Substitutions in a minibinder against a VRR-NUC domain-containing protein

The target is a VRR-NUC domain-containing protein from the Patescibacteria group.

Target sequence: MAKRGKIGQARHDGKVQQRLNHYKDQGFSVKADLPDRAKPRKIGGRIPDIVAKKGKQLIVEEIETASTKNSDKDQQTRLREGTKKLGGTFKIIIAK

Starting binder sequence: MSPEVLREIRKAVRIQAEDNGLSPRQAEAALRFARRKVREEGRGLSLRELRQEVMMLLLMDPEAERLIDAA

Here is the predicted structure of the unmutated complex.
Amino acid sequence: MAKRGKIGQARHDGKVQQRLNHYKDQGFSVKADLPDRAKPRKIGGRIPDIVAKKGKQLIVEEIETASTKNSDKDQQTRLREGTKKLGGTFKIIIAK
Amino acid sequence: MSPEVLREIRKAVRIQAEDNGLSPRQAEAALRFARRKVREEGRGLSLRELRQEVMMLLLMDPEAERLIDAA
């Protein structure tokens, strides 16, 4: 995983929290990789930022900043492949 | 339970165990949980759907998490 500075980490975590709240408000069961929460189980051998499930719908999200979006390709590839095996949808979200 | 269904359940458990570093005891707990769930709720699923459902349950189901973590 590419390293972020302190400001980039705060932007990343803030966006993860926003996505968590978004899916919870829509009635999904959500696990999120945030400092104050238990980490999601690995998908494709990597820990996703967001896993949201409602019925048969599974959504997996990775949150990147501009500085990490191009240097996290291995992480993105592994999560995308693992999500596909689950029949889920994989998205990359850019935190500003 | 048919041999094909059991094979798919074992495959799903193996993938999760490898991805998450489950101990042999934890993998066995996952297998017991998955076999029970398929027996109870698995009618009408193709083998692919069944494998995906088992993997999703092991990923997200609170009972699965509790049983695996306690093993």

Every structure here is predicted, and every binding outcome is inferred from those structures rather than measured.

1. With the starting binder as the template, the predicted interaction with the target suffers under D19S. Asp19, in the binder's first helix, only grazes target Lys42, Gly44 and Gly45, and serine still grazes Lys42 and Gly45. Such faint contacts explain little, though losing a negative charge near a lysine may matter.

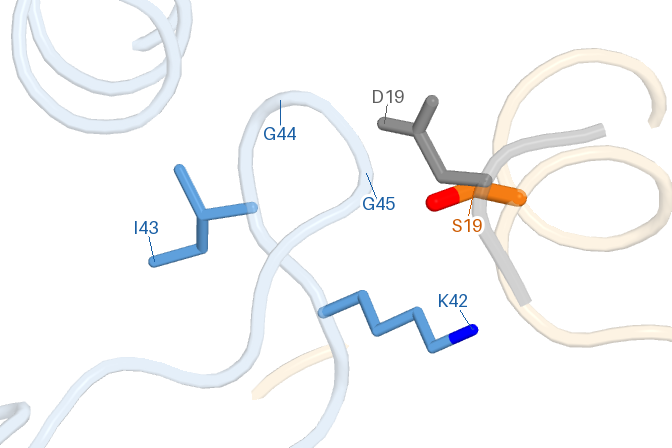
D19S beside target Lys42, Gly44 and Gly45, with the old side chain gray, the new one orange and target residues blue. Each close-up shows one of several predicted models, with close polar atoms joined by dashes; the text goes by what most predictions agree on, which may be fewer bonds.

2. Assessed with E65Q, the binder is predicted to underperform the template. Glu65, in the binder's fourth helix, forms a salt bridge with target Lys31. Glutamine has a similar shape but no charge and merely brushes target Lys31 and Arg41, so the missing ion pair is the likely cost.

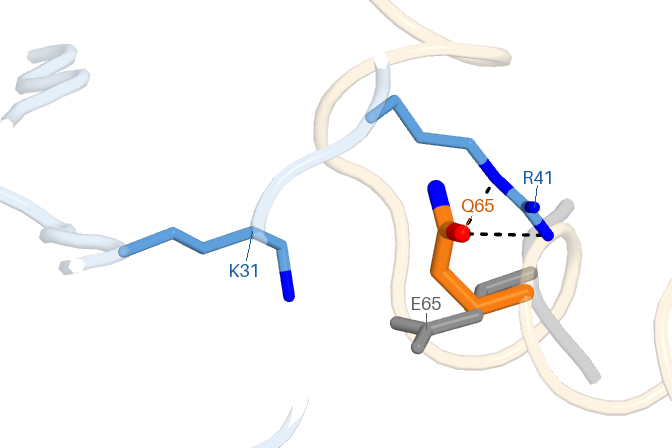
E65Q with target Lys31 and Arg41.

3. The M56N variant's predicted affinity is lower than the template's. Met56, in the binder's third helix, rests against target Lys53 and Leu58, whereas asparagine keeps only Lys53. A short polar side chain seems poorly suited to reaching and covering the leucine.

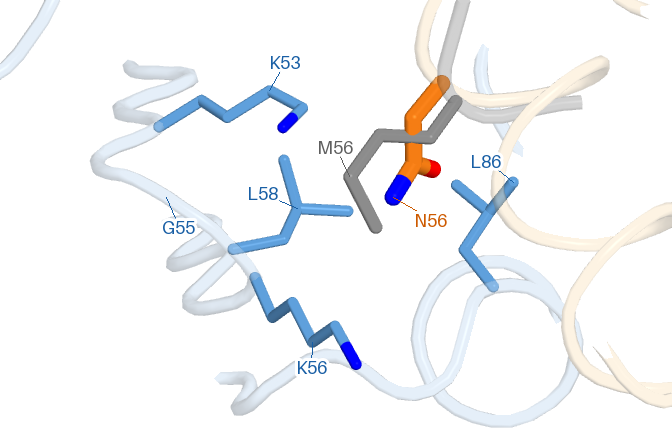
M56N with target Lys53, Leu58 and Leu86.

4. The binder with D69E is expected to underperform the template. Asp69, in its fourth helix, makes a salt bridge with target Arg41, but glutamate finds no lasting partner. Since the charge is unchanged, the extra methylene probably puts the carboxylate out of position.

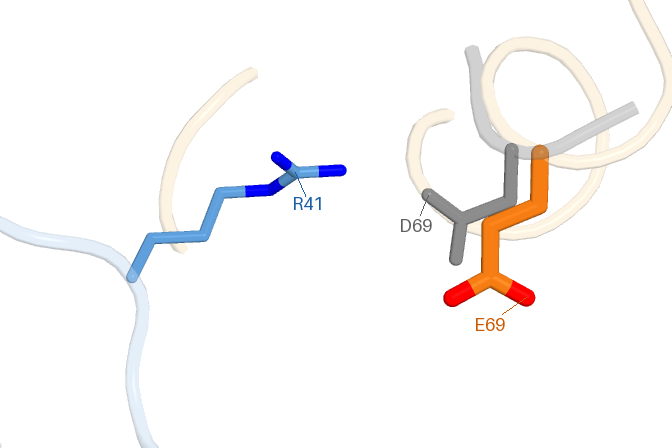
D69E with target Arg41.

5. The modelled interaction between the target and the Q52H variant suffers. Gln52, in the binder's third helix, hydrogen-bonds to the backbone of target Lys85 and lies against Leu86. Histidine only skims target Lys56 and Leu86, and binder Leu59 loses contact with target Arg41. The ring apparently cannot reproduce the flexible amide's geometry.

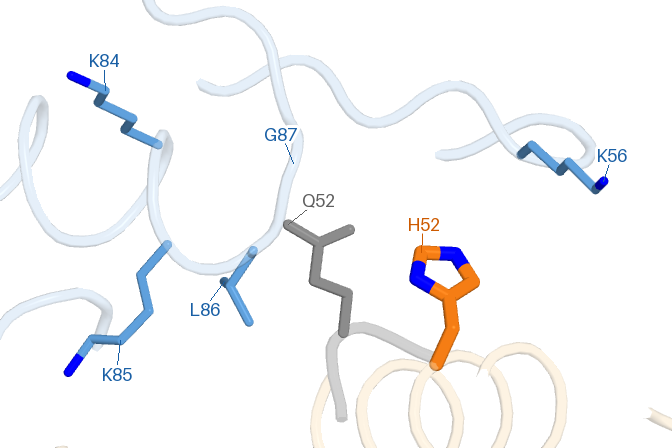
Q52H with target Lys56, Lys85 and Leu86.

6. With M55Y, the binder is computed to fall behind the template. Both side chains at this third-helix position lean on target Leu86, but with tyrosine present, binder Gln52 no longer packs against that leucine. The bulky ring may crowd its neighbour one helical turn away.

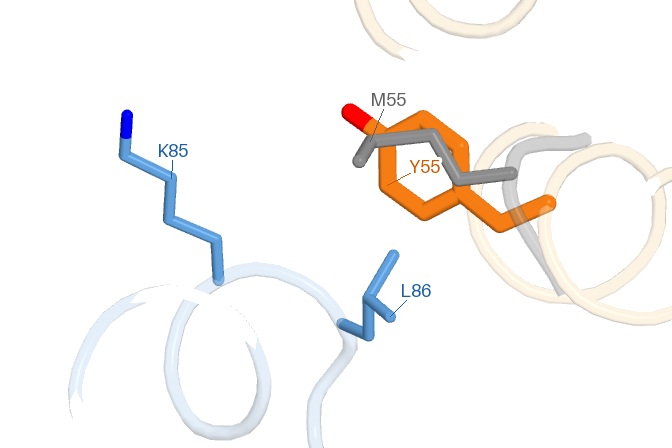
M55Y with target Lys85 and Leu86.

7. The M60E variant's predicted affinity is far lower than the template's. Met60, in the binder's third helix, nestles among target Ser29, Lys31, Val51 and Lys53. With glutamate, the binder cannot be placed reliably, leaving no new contacts to interpret. Despite its lysines, this patch may prefer a nonpolar partner for the valine and the lysines' hydrocarbon stems.

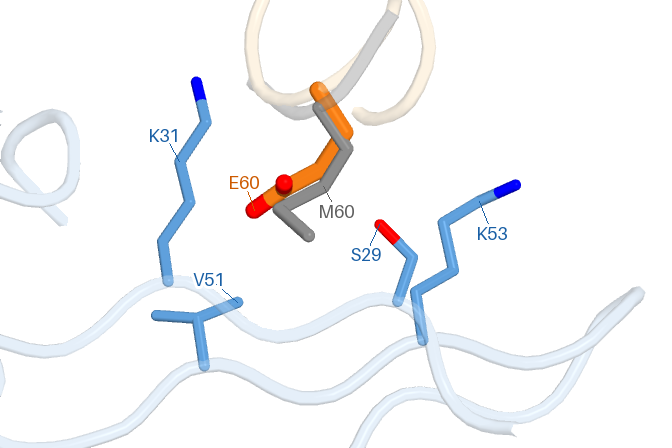
M60E with target Ser29, Lys31, Val51 and Lys53.

8. The binder with N20Q is predicted to outbind the template. Asn20, in its first helix, touches target Lys42 and hydrogen-bonds to that residue's backbone. The longer glutamine instead lies against target Arg41 and hydrogen-bonds to it, while binder Leu59 loses its contact there. Binder Asp19 gains a backbone-to-backbone hydrogen bond with target Gly45 and a salt bridge with Lys85, and binder Glu49 pairs with target Lys56. The benefit may come from this wider rearrangement. N20Q is carried into the template.

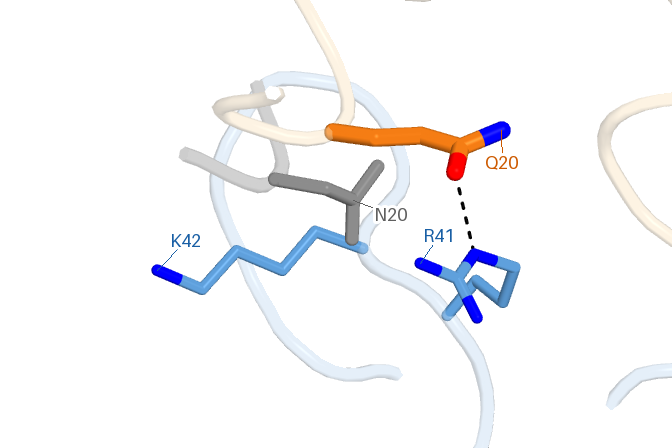
N20Q with target Arg41 and Lys42.

9. When M55Y is made on the new template, the predicted interaction suffers greatly. Tyrosine again keeps methionine's contact with target Leu86, and binder Gln52 is again disturbed, this time losing a hydrogen bond to that leucine's backbone. Seeing this in two backgrounds supports the idea of crowding.

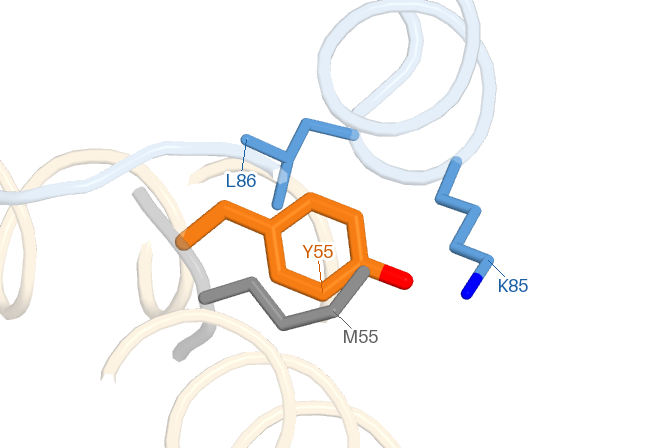
M55Y in the N20Q background, with target Lys85 and Leu86.

10. Assessed with D19K, the binder is predicted to fall far short of the template. Binder Asp19 holds target Gly45 through the backbone and Lys85 through a salt bridge, whereas the lysine variant yields no trustworthy bound arrangement. Reversing the charge plausibly turns attraction to Lys85 into repulsion.

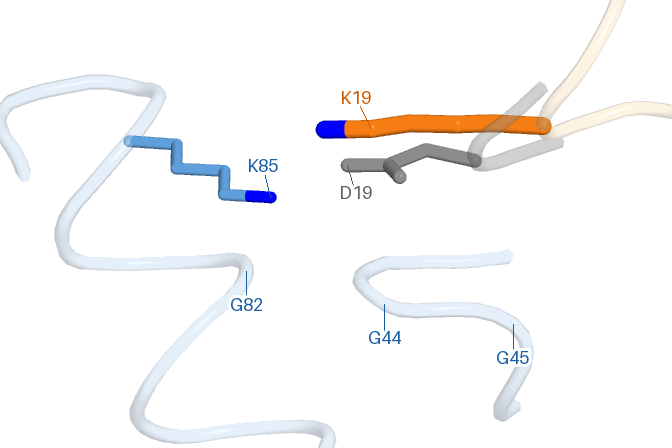
D19K with target Gly44, Gly45 and Lys85.

11. The M56R variant's computed affinity is higher than the template's. Binder Met56 here contacts target Lys53, Leu58 and Leu86. Arginine keeps these, adds target Lys56 and hydrogen-bonds to the Leu86 backbone. Unlike asparagine, it has a long stem that can presumably stand in for methionine. Binder Met55 and Leu59 gain contacts with target Lys85 and Arg41, respectively, although binder Glu49 loses its salt bridge and Gln52 its hydrogen bond to target Leu86. M56R joins N20Q in the template.

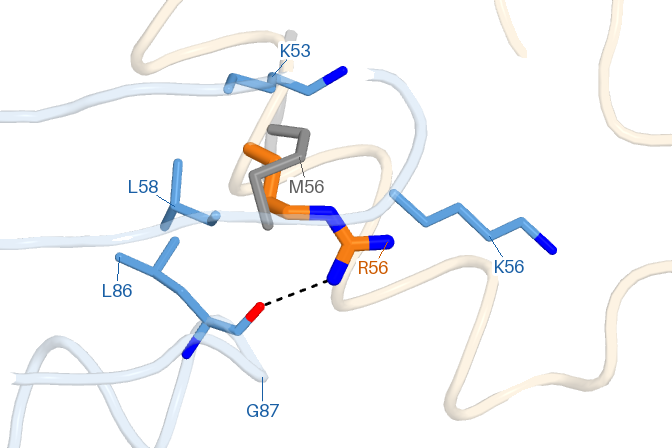
M56R with target Lys53, Lys56, Leu58 and Leu86.

12. The binder with D69M is expected to underperform the template by a wide margin. The salt bridge from binder Asp69 to target Arg41 gives way to a glancing touch. Binder Gln20 gains packing against target Lys42 and a hydrogen bond to its backbone, but these apparently cannot replace the ion pair.

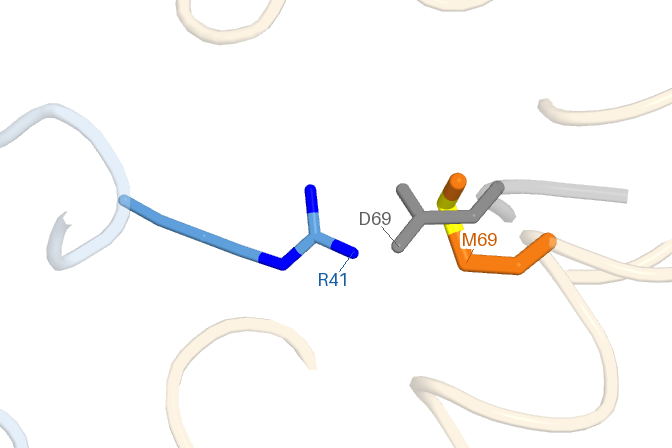
D69M with target Arg41.

13. The modelled interaction between the target and the D19N variant suffers severely. Binder Asp19 lies against target Gly44 and shares a backbone hydrogen bond with Gly45. Asparagine keeps that bond, shifts its packing to target Ile43 and hydrogen-bonds to the Gly44 backbone. Binder Arg56 gains a bond to the backbone of target Gly87 but leaves Lys56 and Leu58, and binder Met55 leaves target Lys85. Serine, lysine and asparagine all remove the negative charge, suggesting that it matters even when, as in this template, no salt bridge is evident.

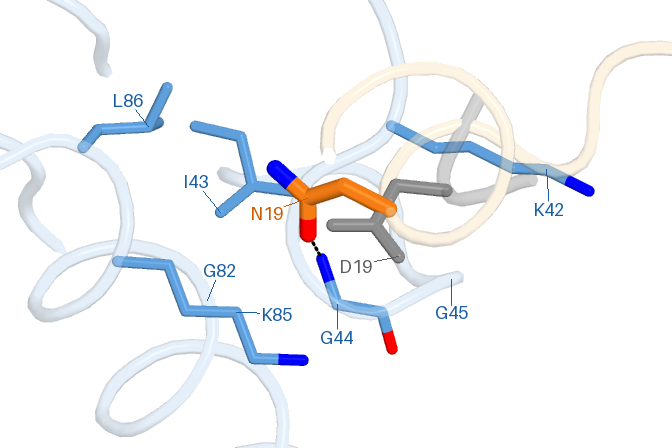
D19N with target Ile43, Gly44, Gly45 and Lys85.

14. With M60D, the binder is computed to perform far below the template. Binder Met60 spans target Ser29, Val30, Lys31, Val51 and Lys53, while aspartate reaches only Lys53, forming a salt bridge. Binder Arg56 also trades its packing against target Lys56, Leu58 and Leu86 for hydrogen bonds to the backbones of Lys56 and Gly87. A new ion pair seems a poor exchange for broad nonpolar contact.

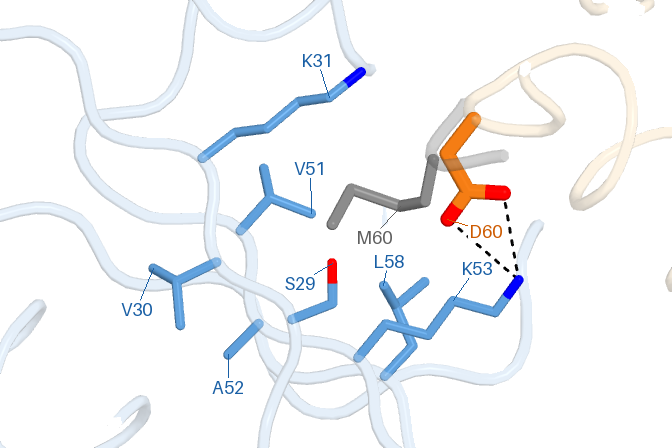
M60D with target Ser29, Val30, Lys31, Val51 and Lys53.

15. The L59Y variant's predicted affinity is higher than the template's. Leu59, in the binder's third helix, contacts target Arg41, Ile43 and Leu58. Tyrosine covers Arg41, Ile43, Lys53 and Leu86, hydrogen-bonds to the Arg41 backbone, and bonds through its own backbone to Lys53. A broad ring with a polar tip probably suits this mixed surface. Binder Ile15 now meets target Lys85, and binder Met60 meets target Lys56 and Leu58. In exchange, binder Gln52 and Met55 lose their packing against target Leu86, and binder Arg56 leaves target Leu58. L59Y is added to the template.

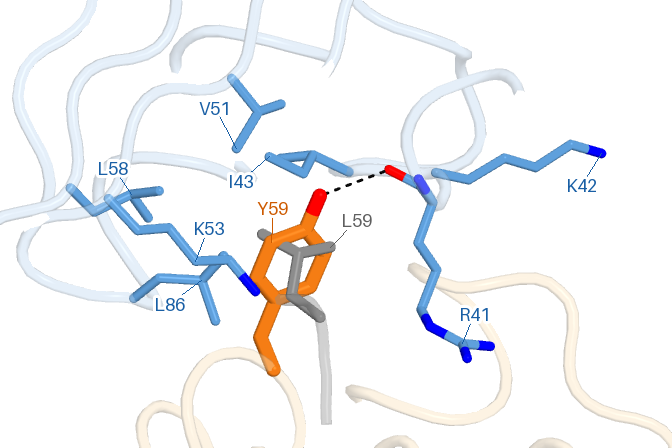
L59Y with target Arg41, Ile43, Lys53, Leu58 and Leu86.

16. The binder with E65R is predicted to be much weaker than the template. Binder Glu65 now has only faint contacts with target Lys31, Arg41 and Lys53, but arginine presses a positive charge against Arg41. Binder Asp19 loses its bonds to target Gly45 and Lys85, and binder Ile15 leaves Lys85, although binder Gln52 gains contact with target Leu86 and Gly87. Local repulsion may be shifting the whole interface.

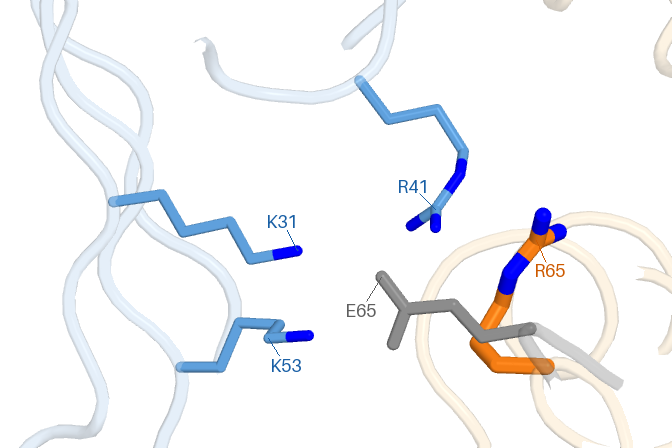
E65R with target Lys31, Arg41 and Lys53.

17. The predicted interaction with the target is essentially unaffected by E18R, and the template stays as it is. Glu18, in the binder's first helix, scarcely reaches target Gly45. Arginine comes near the like charge of target Lys85 without evident cost, perhaps because this position is peripheral.

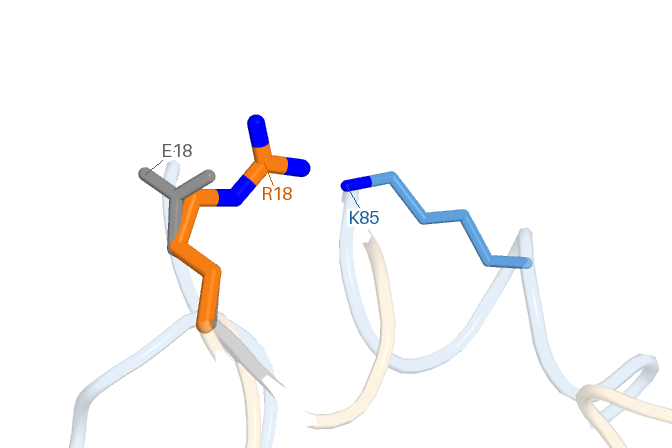
E18R with target Lys85.

The best design overall carries N20Q, M56R and L59Y. It is predicted to bind far better than the starting binder, and its interface is modelled with confidence.

Final binder sequence: MSPEVLREIRKAVRIQAEDQGLSPRQAEAALRFARRKVREEGRGLSLRELRQEVMRLLYMDPEAERLIDAA

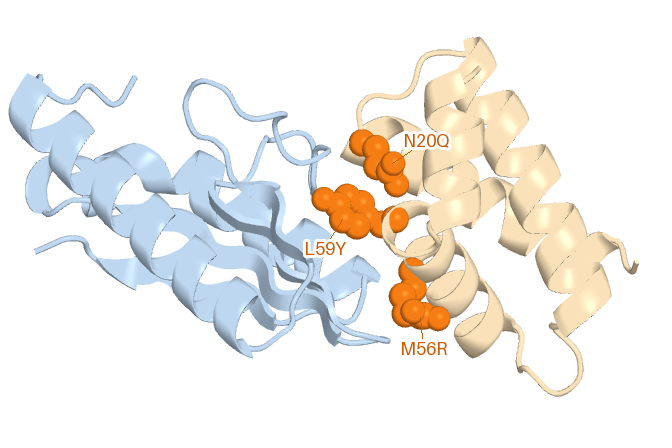
The final complex, with the target pale blue, the binder pale orange and the side chains from N20Q, M56R and L59Y as orange spheres.

Against this target, the predictions favor long or broad side chains along the binder's third helix, flanked by well-placed acids. On that helix, they favor Tyr59 across target Arg41, Ile43, Lys53 and Leu86, a nonpolar Met60 against target Lys53, Lys56 and Leu58, and a long Arg56 alongside target Lys56, despite their like charges. Binder Gln52 supplies an amide for the backbone of target Lys85, and a flexible Met55 lies against the same lysine.

On the binder's first helix, the predictions favor Gln20 against target Arg41 and Asp19 engaging target Gly44, Gly45 and Lys85, with binder Ile15 adding nonpolar contact to Lys85. On the fourth, they favor Asp69 paired with target Arg41, and a retained Glu65. They disfavor removing the negative charge at binder positions 19, 65 or 69, or even lengthening the acid at 69. The other substitutions to avoid are acids at 60, asparagine at 56, tyrosine at 55 and histidine at 52.